A phenylalanine on one of the target's helices is the landmark of this site, with small nonpolar residues and several acidic side chains nearby. The target is the DNA-directed RNA polymerase sigma-70 factor from Streptosporangiaceae, possibly just one domain of it, and the binder is a nanobody. Every structure and outcome here reflects a computational prediction of the interface, with nothing measured at the bench.

Target sequence: MTISREVIEVDDATLIERSLNEPEIFAVLFDRHAPLLHRYVTRRLGPSEAEDVVADTFLAAFQRRGDYDRGRSDARPWLYGIASNLIGKRRRTETNLYRAYIRSGVHPAEIPGRQLEDGVNTLAVNRPLARALLGLARADRDVLLLVAWAELSYQEVADALAIPPGTVASRLNRARLQIRQALSQEERGE

Starting nanobody: QVQLVESGGGLVQAGGSLRLSCAASGSISIILLMGWYRQAPGKERELVAAIRWRGDSRYYADSVKGRFTISRDNAKNTVYLQMNSLKPEDTAVYYCAAFALGRRGIYWGQGTQVTVSS

Residues are numbered sequentially along each chain, with no antibody scheme applied. Mutations always refer to the binder, and the starting nanobody is the first running best.

## Design 1: R52L/L101M/G105Q

The binder's R52, in CDR2, lies against target A55 and forms salt bridges with D52 and D56, close to the like-charged R90. In CDR3, L101 rests on target A34 and H38, and the G105 backbone hydrogen-bonds to target D31.

The design comes out behind in the prediction and has no reliable pose. Removing a positive charge from an acidic patch is a plausible cause, though the other mutations may contribute.

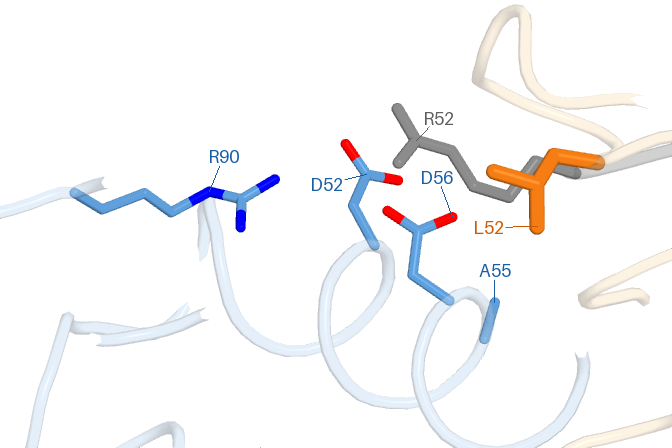
R52L beside target D52, A55, D56 and R90, with the old side chain in gray, the new one in orange and target residues in blue. In every panel, a dashed line is a polar contact in that particular model; some don't hold up in repeat predictions, and the text doesn't count them.

## Design 2: F99G/R103E

Both positions are in CDR3, where F99 sits against target A27 and F30, and R103 only grazes target D31.

The prediction puts this design about level with the running best, which stays in place. G99 just brushes F30, E103 makes no lasting contact, and the binder's R54 loses its hydrogen bond to the backbone of target S48. Either the ring matters little or the charge reversal offsets its loss.

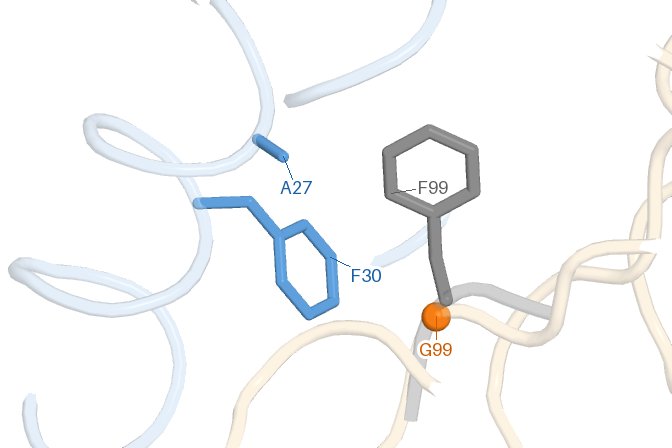
F99G with target A27 and F30.

## Design 3: L33I/R103E/I106T

L33, in CDR1, covers target A55 and L59. R103 lightly touches target D31, and I106, also in CDR3, leans on target A27.

This combination comes out ahead in the prediction and becomes the running best. I33 keeps leucine's partners, E103 stays clear of the target, and T106 holds on to A27 while adding a hydrogen bond to D31. Elsewhere, the binder's G105 and R54 lose their hydrogen bonds, and its E44 leaves target N21 and sits near the like-charged E24. Threonine seems suited to a spot that is part nonpolar and part acidic, but no single mutation can take the credit.

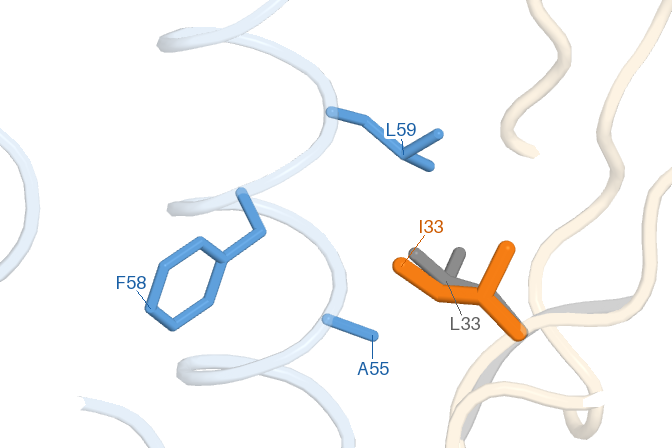
L33I with target A55, F58 and L59.

## Design 4: L32H

The binder's L32, in CDR1, nestles against target F30, E51 and V54.

With histidine there, the design falls far behind in the prediction. No dependable pose emerges. A flat, polar ring is probably a poor substitute for leucine against the greasy surfaces of F30 and V54.

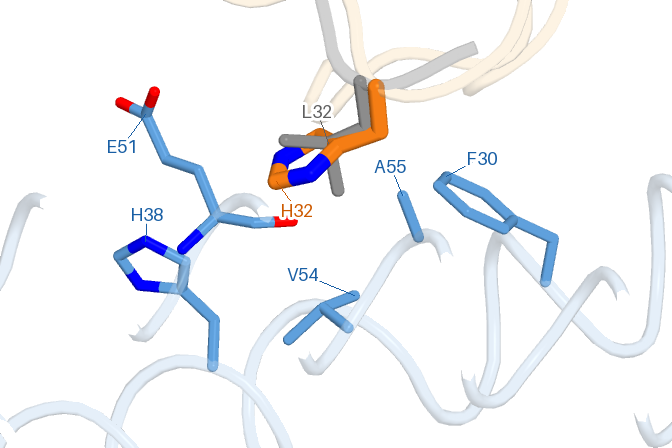
L32H among target F30, H38, E51, V54 and A55.

## Design 5: I33P

Next door, the binder's I33 lies across target A55 and L59.

The prediction places the proline variant far behind, without a settled binding mode. Proline has less reach, lacks a backbone NH and restricts the chain, so it may both weaken the packing and distort CDR1.

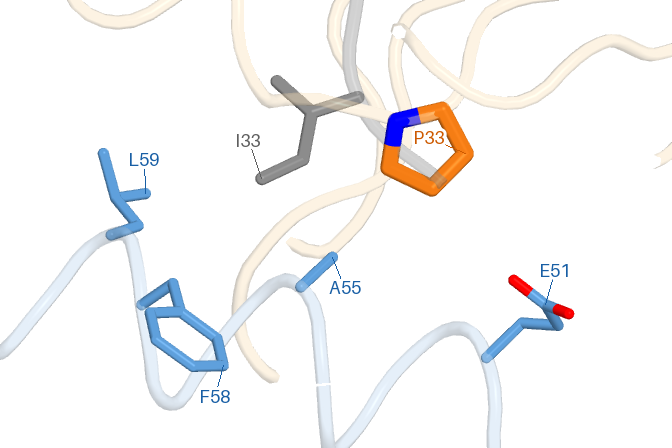
I33P with target E51, A55, F58 and L59.

## Design 6: S57R/L101Y/T106V

S57, in CDR2, hydrogen-bonds to target D56. L101 meets target A34 and H38, while T106 touches A27 and bonds to D31.

Together these mutations come out far behind in the prediction, and the binder cannot be placed with confidence. Two hydrogen-bonding hydroxyls are gone, and arginine and tyrosine add bulk at the interface. Any of these could be responsible.

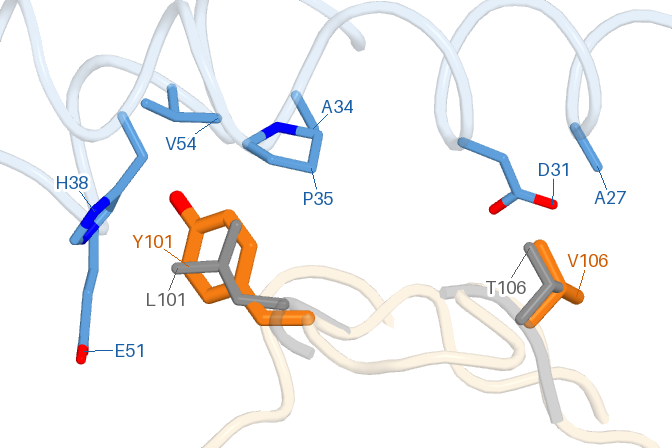
L101Y and T106V with target A27, D31, A34, P35, H38, E51 and V54.

## Design 7: A100V

The binder's A100, in CDR3, makes only glancing contact with target F30.

Valine leaves the design behind in the prediction. It touches F30 no more than alanine does, and the hydrogen bond from binder T106 to target D31 disappears. The branched side chain may shift the loop without gaining any packing in return.

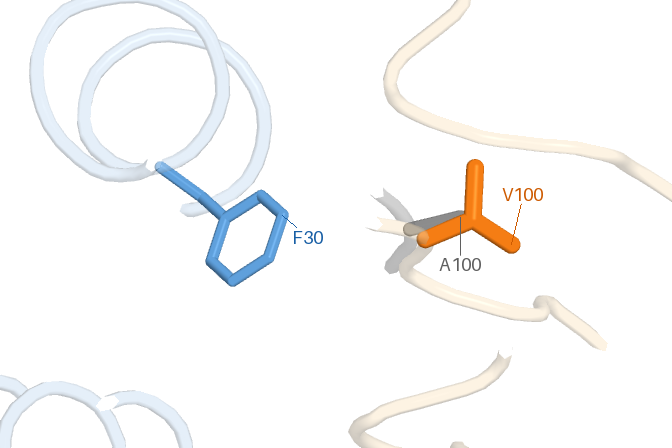
A100V beside target F30.

## Design 8: I30S

The binder's I30 belongs to CDR1 and has no persistent contact with the target.

Here the design moves ahead in the prediction, and I30S joins the running best. Serine makes no steady contact either, so the interface does not explain the gain. A small polar residue may simply suit this part of the loop.

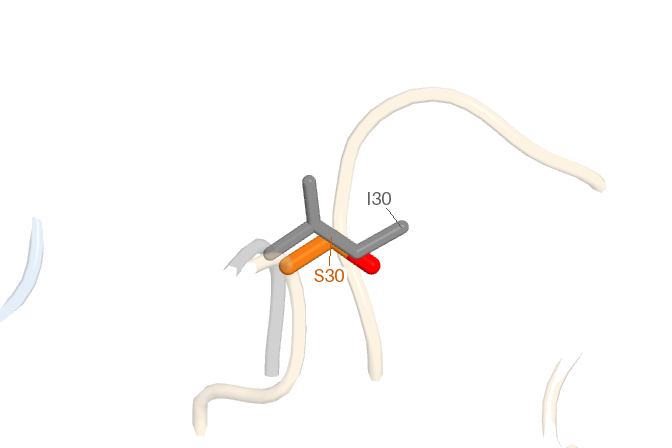
I30S, with no target residue near enough to be drawn.

## Design 9: I33P

Proline again replaces the binder's I33, which rests on target A55 and L59, now with S30 in the same loop.

The result lands far behind in the prediction and lacks a trustworthy pose. Seeing this in both backgrounds suggests that proline itself is the problem.

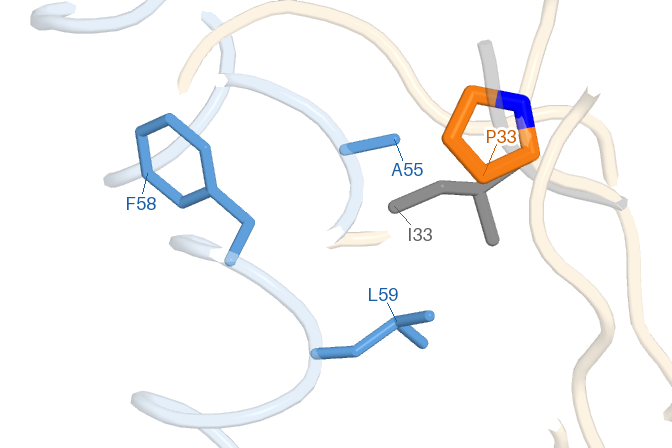
I33P, laid onto the earlier design's pose, with target A55, F58 and L59.

## Design 10: I33W/R52N

The binder's I33 contacts target A55 and L59. Its R52 lies along target D52, A55 and D56, near R90, and at this stage keeps a salt bridge only with D56.

In the prediction this pair trails far behind, with no clear placement on the target. Tryptophan may be too large for a space that leucine and isoleucine fill, and asparagine has neither the charge nor the length of arginine. The two effects cannot be separated.

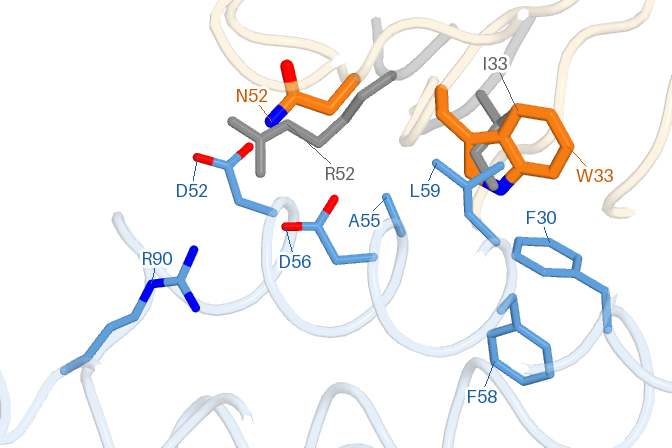
R52N and I33W with target F30, D52, A55, D56, F58, L59 and R90.

## Design 11: F99G

The ring of binder F99, which lies on target A27 and F30, is now removed as a lone mutation.

The design comes out behind in the prediction. Glycine loses A27 and scarcely reaches F30, so the ring appears to provide useful packing. The level outcome of design 2 may reflect compensation by R103E, which the running best now already carries, although the backgrounds also differ elsewhere.

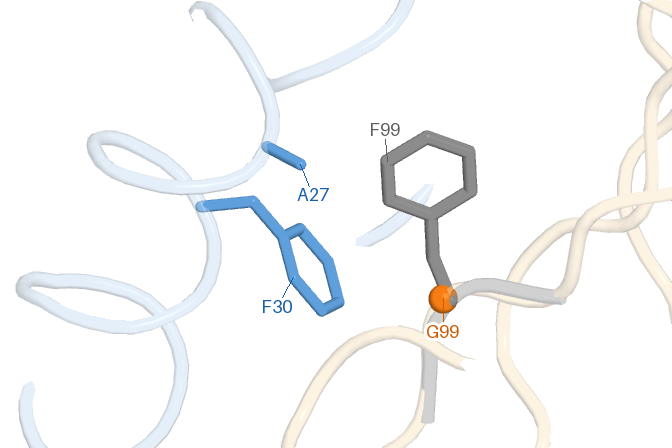
F99G next to target A27 and F30.

## Design 12: L32R/I33N/T106V

The binder's L32 sits on target F30, E51 and V54, its I33 on A55 and L59, and its T106 on A27, with a hydrogen bond to D31.

The prediction leaves this variant far behind and yields no convincing pose. Placing charged and polar groups on a largely nonpolar patch probably does much of the damage, even with target E51 nearby. Valine's missing hydroxyl may add to it.

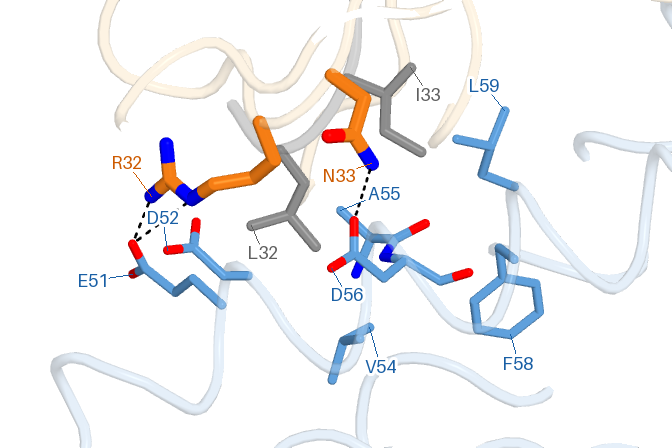
L32R and I33N with target E51, D52, V54, A55, D56, F58 and L59.

## Design 13: I28T/R58T

Neither the binder's I28 in CDR1 nor its R58 in CDR2 is in regular contact with the target.

The double mutant pulls ahead in the prediction, and both threonines are carried forward. Neither engages the target, so contacts offer no explanation, and the gain could come from either or both.

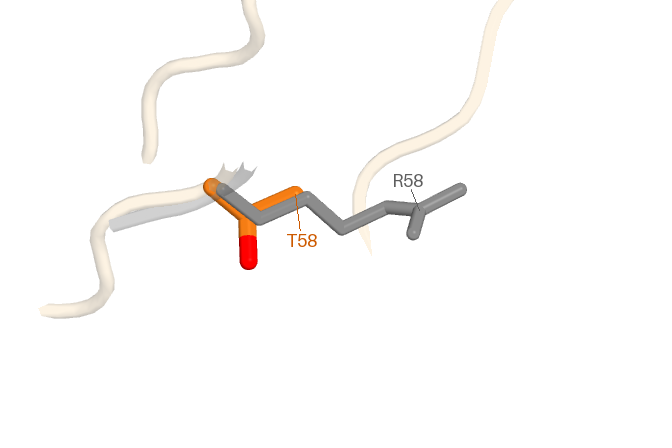
R58T, with no target residue close enough to show.

## Design 14: S57E

The hydroxyl of binder S57 forms a hydrogen bond with target D56.

Glutamate puts the design behind in the prediction. E57 settles against target L59 and the bond to D56 is lost. It probably suffers from bringing a negative charge near an aspartate while having no hydrogen to donate.

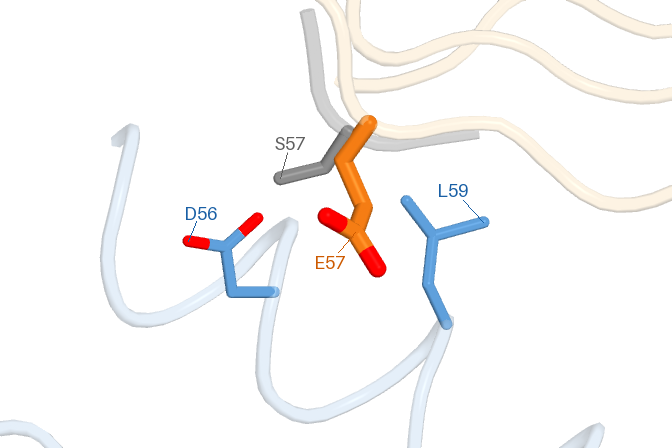
S57E with target D56 and L59.

## Design 15: D56G

The binder has its own D56, in CDR2, which makes no stable contact with the target.

This design comes out ahead in the prediction and takes over as the running best. G56 also stays off the target, but binder R52 regains its salt bridge with target D52. Removing an acid near the acidic patch may free the arginine, or glycine may let the loop turn more easily.

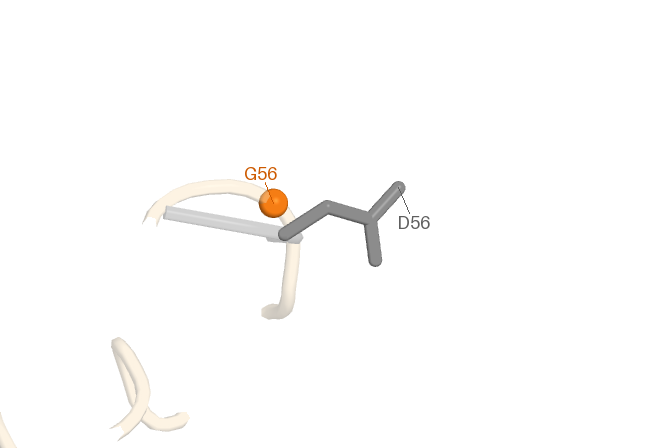
D56G, with no target residue within drawing range.

## Design 16: S29G/I33W/Y59V

The binder's S29 skims target E51, and its I33 covers target A55 and L59. Its Y59, in CDR2, lies against target F62 and Q63.

The trio ends up far behind in the prediction, with no credible pose. I33W also appears in design 10, which makes crowding a suspect, but it is never tested alone. Losing the tyrosine ring or loosening CDR1 could matter as well.

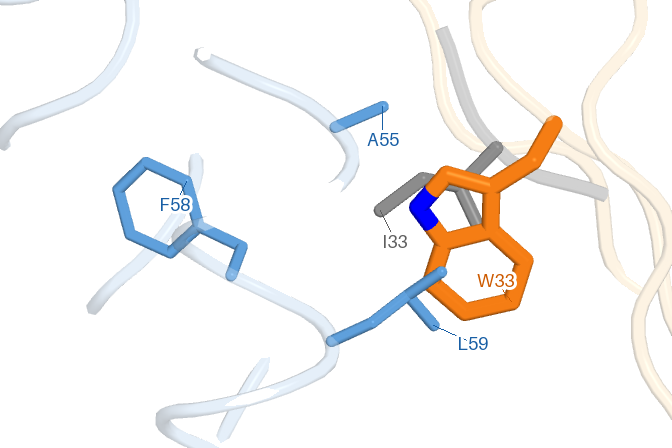
I33W with target A55, F58 and L59.

## The overall best

Design 15 is the best overall, carrying I28T/I30S/L33I/D56G/R58T/R103E/I106T. It comes out far ahead of the starting nanobody in the prediction, and its modelled interface is confident.

Final nanobody: QVQLVESGGGLVQAGGSLRLSCAASGSTSSILIMGWYRQAPGKERELVAAIRWRGGSTYYADSVKGRFTISRDNAKNTVYLQMNSLKPEDTAVYYCAAFALGERGTYWGQGTQVTVSS

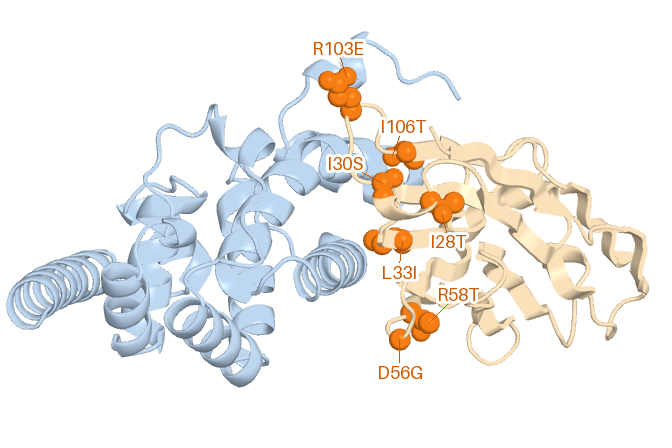
The final complex, with the target in pale blue, the binder in pale orange and side chains that differ from the start as orange spheres.

## What this target wants

The predictions favor medium-sized aliphatic side chains in CDR1: leucine at binder position 32 for target F30 and V54, and isoleucine or leucine at 33 for target A55 and L59. In CDR3 they favor an aromatic ring at 99 against target A27 and F30, a small residue at 100, and threonine at 106 to meet both A27 and D31. Binder L101 covers target A34 and H38, though it is never varied alone.

For the acidic patch of target E51, D52 and D56, the modelled interface uses arginines at binder 52 and 54 and a small hydrogen-bond donor at 57. Binder Y59 and framework L47 cover target F62. Framework Y37, R45 and W108, none of them varied, gather around target E24. Away from direct contact, the favored designs have small or polar residues at binder 28, 30, 56 and 58, and glutamate at 103.

The predictions argue most directly against histidine at binder 32, proline at 33, glycine at 99, valine at 100 and glutamate at 57. Arginine at 32, tryptophan or asparagine at 33, and loss of the charge at 52 also look risky, although that evidence comes only from combined mutations.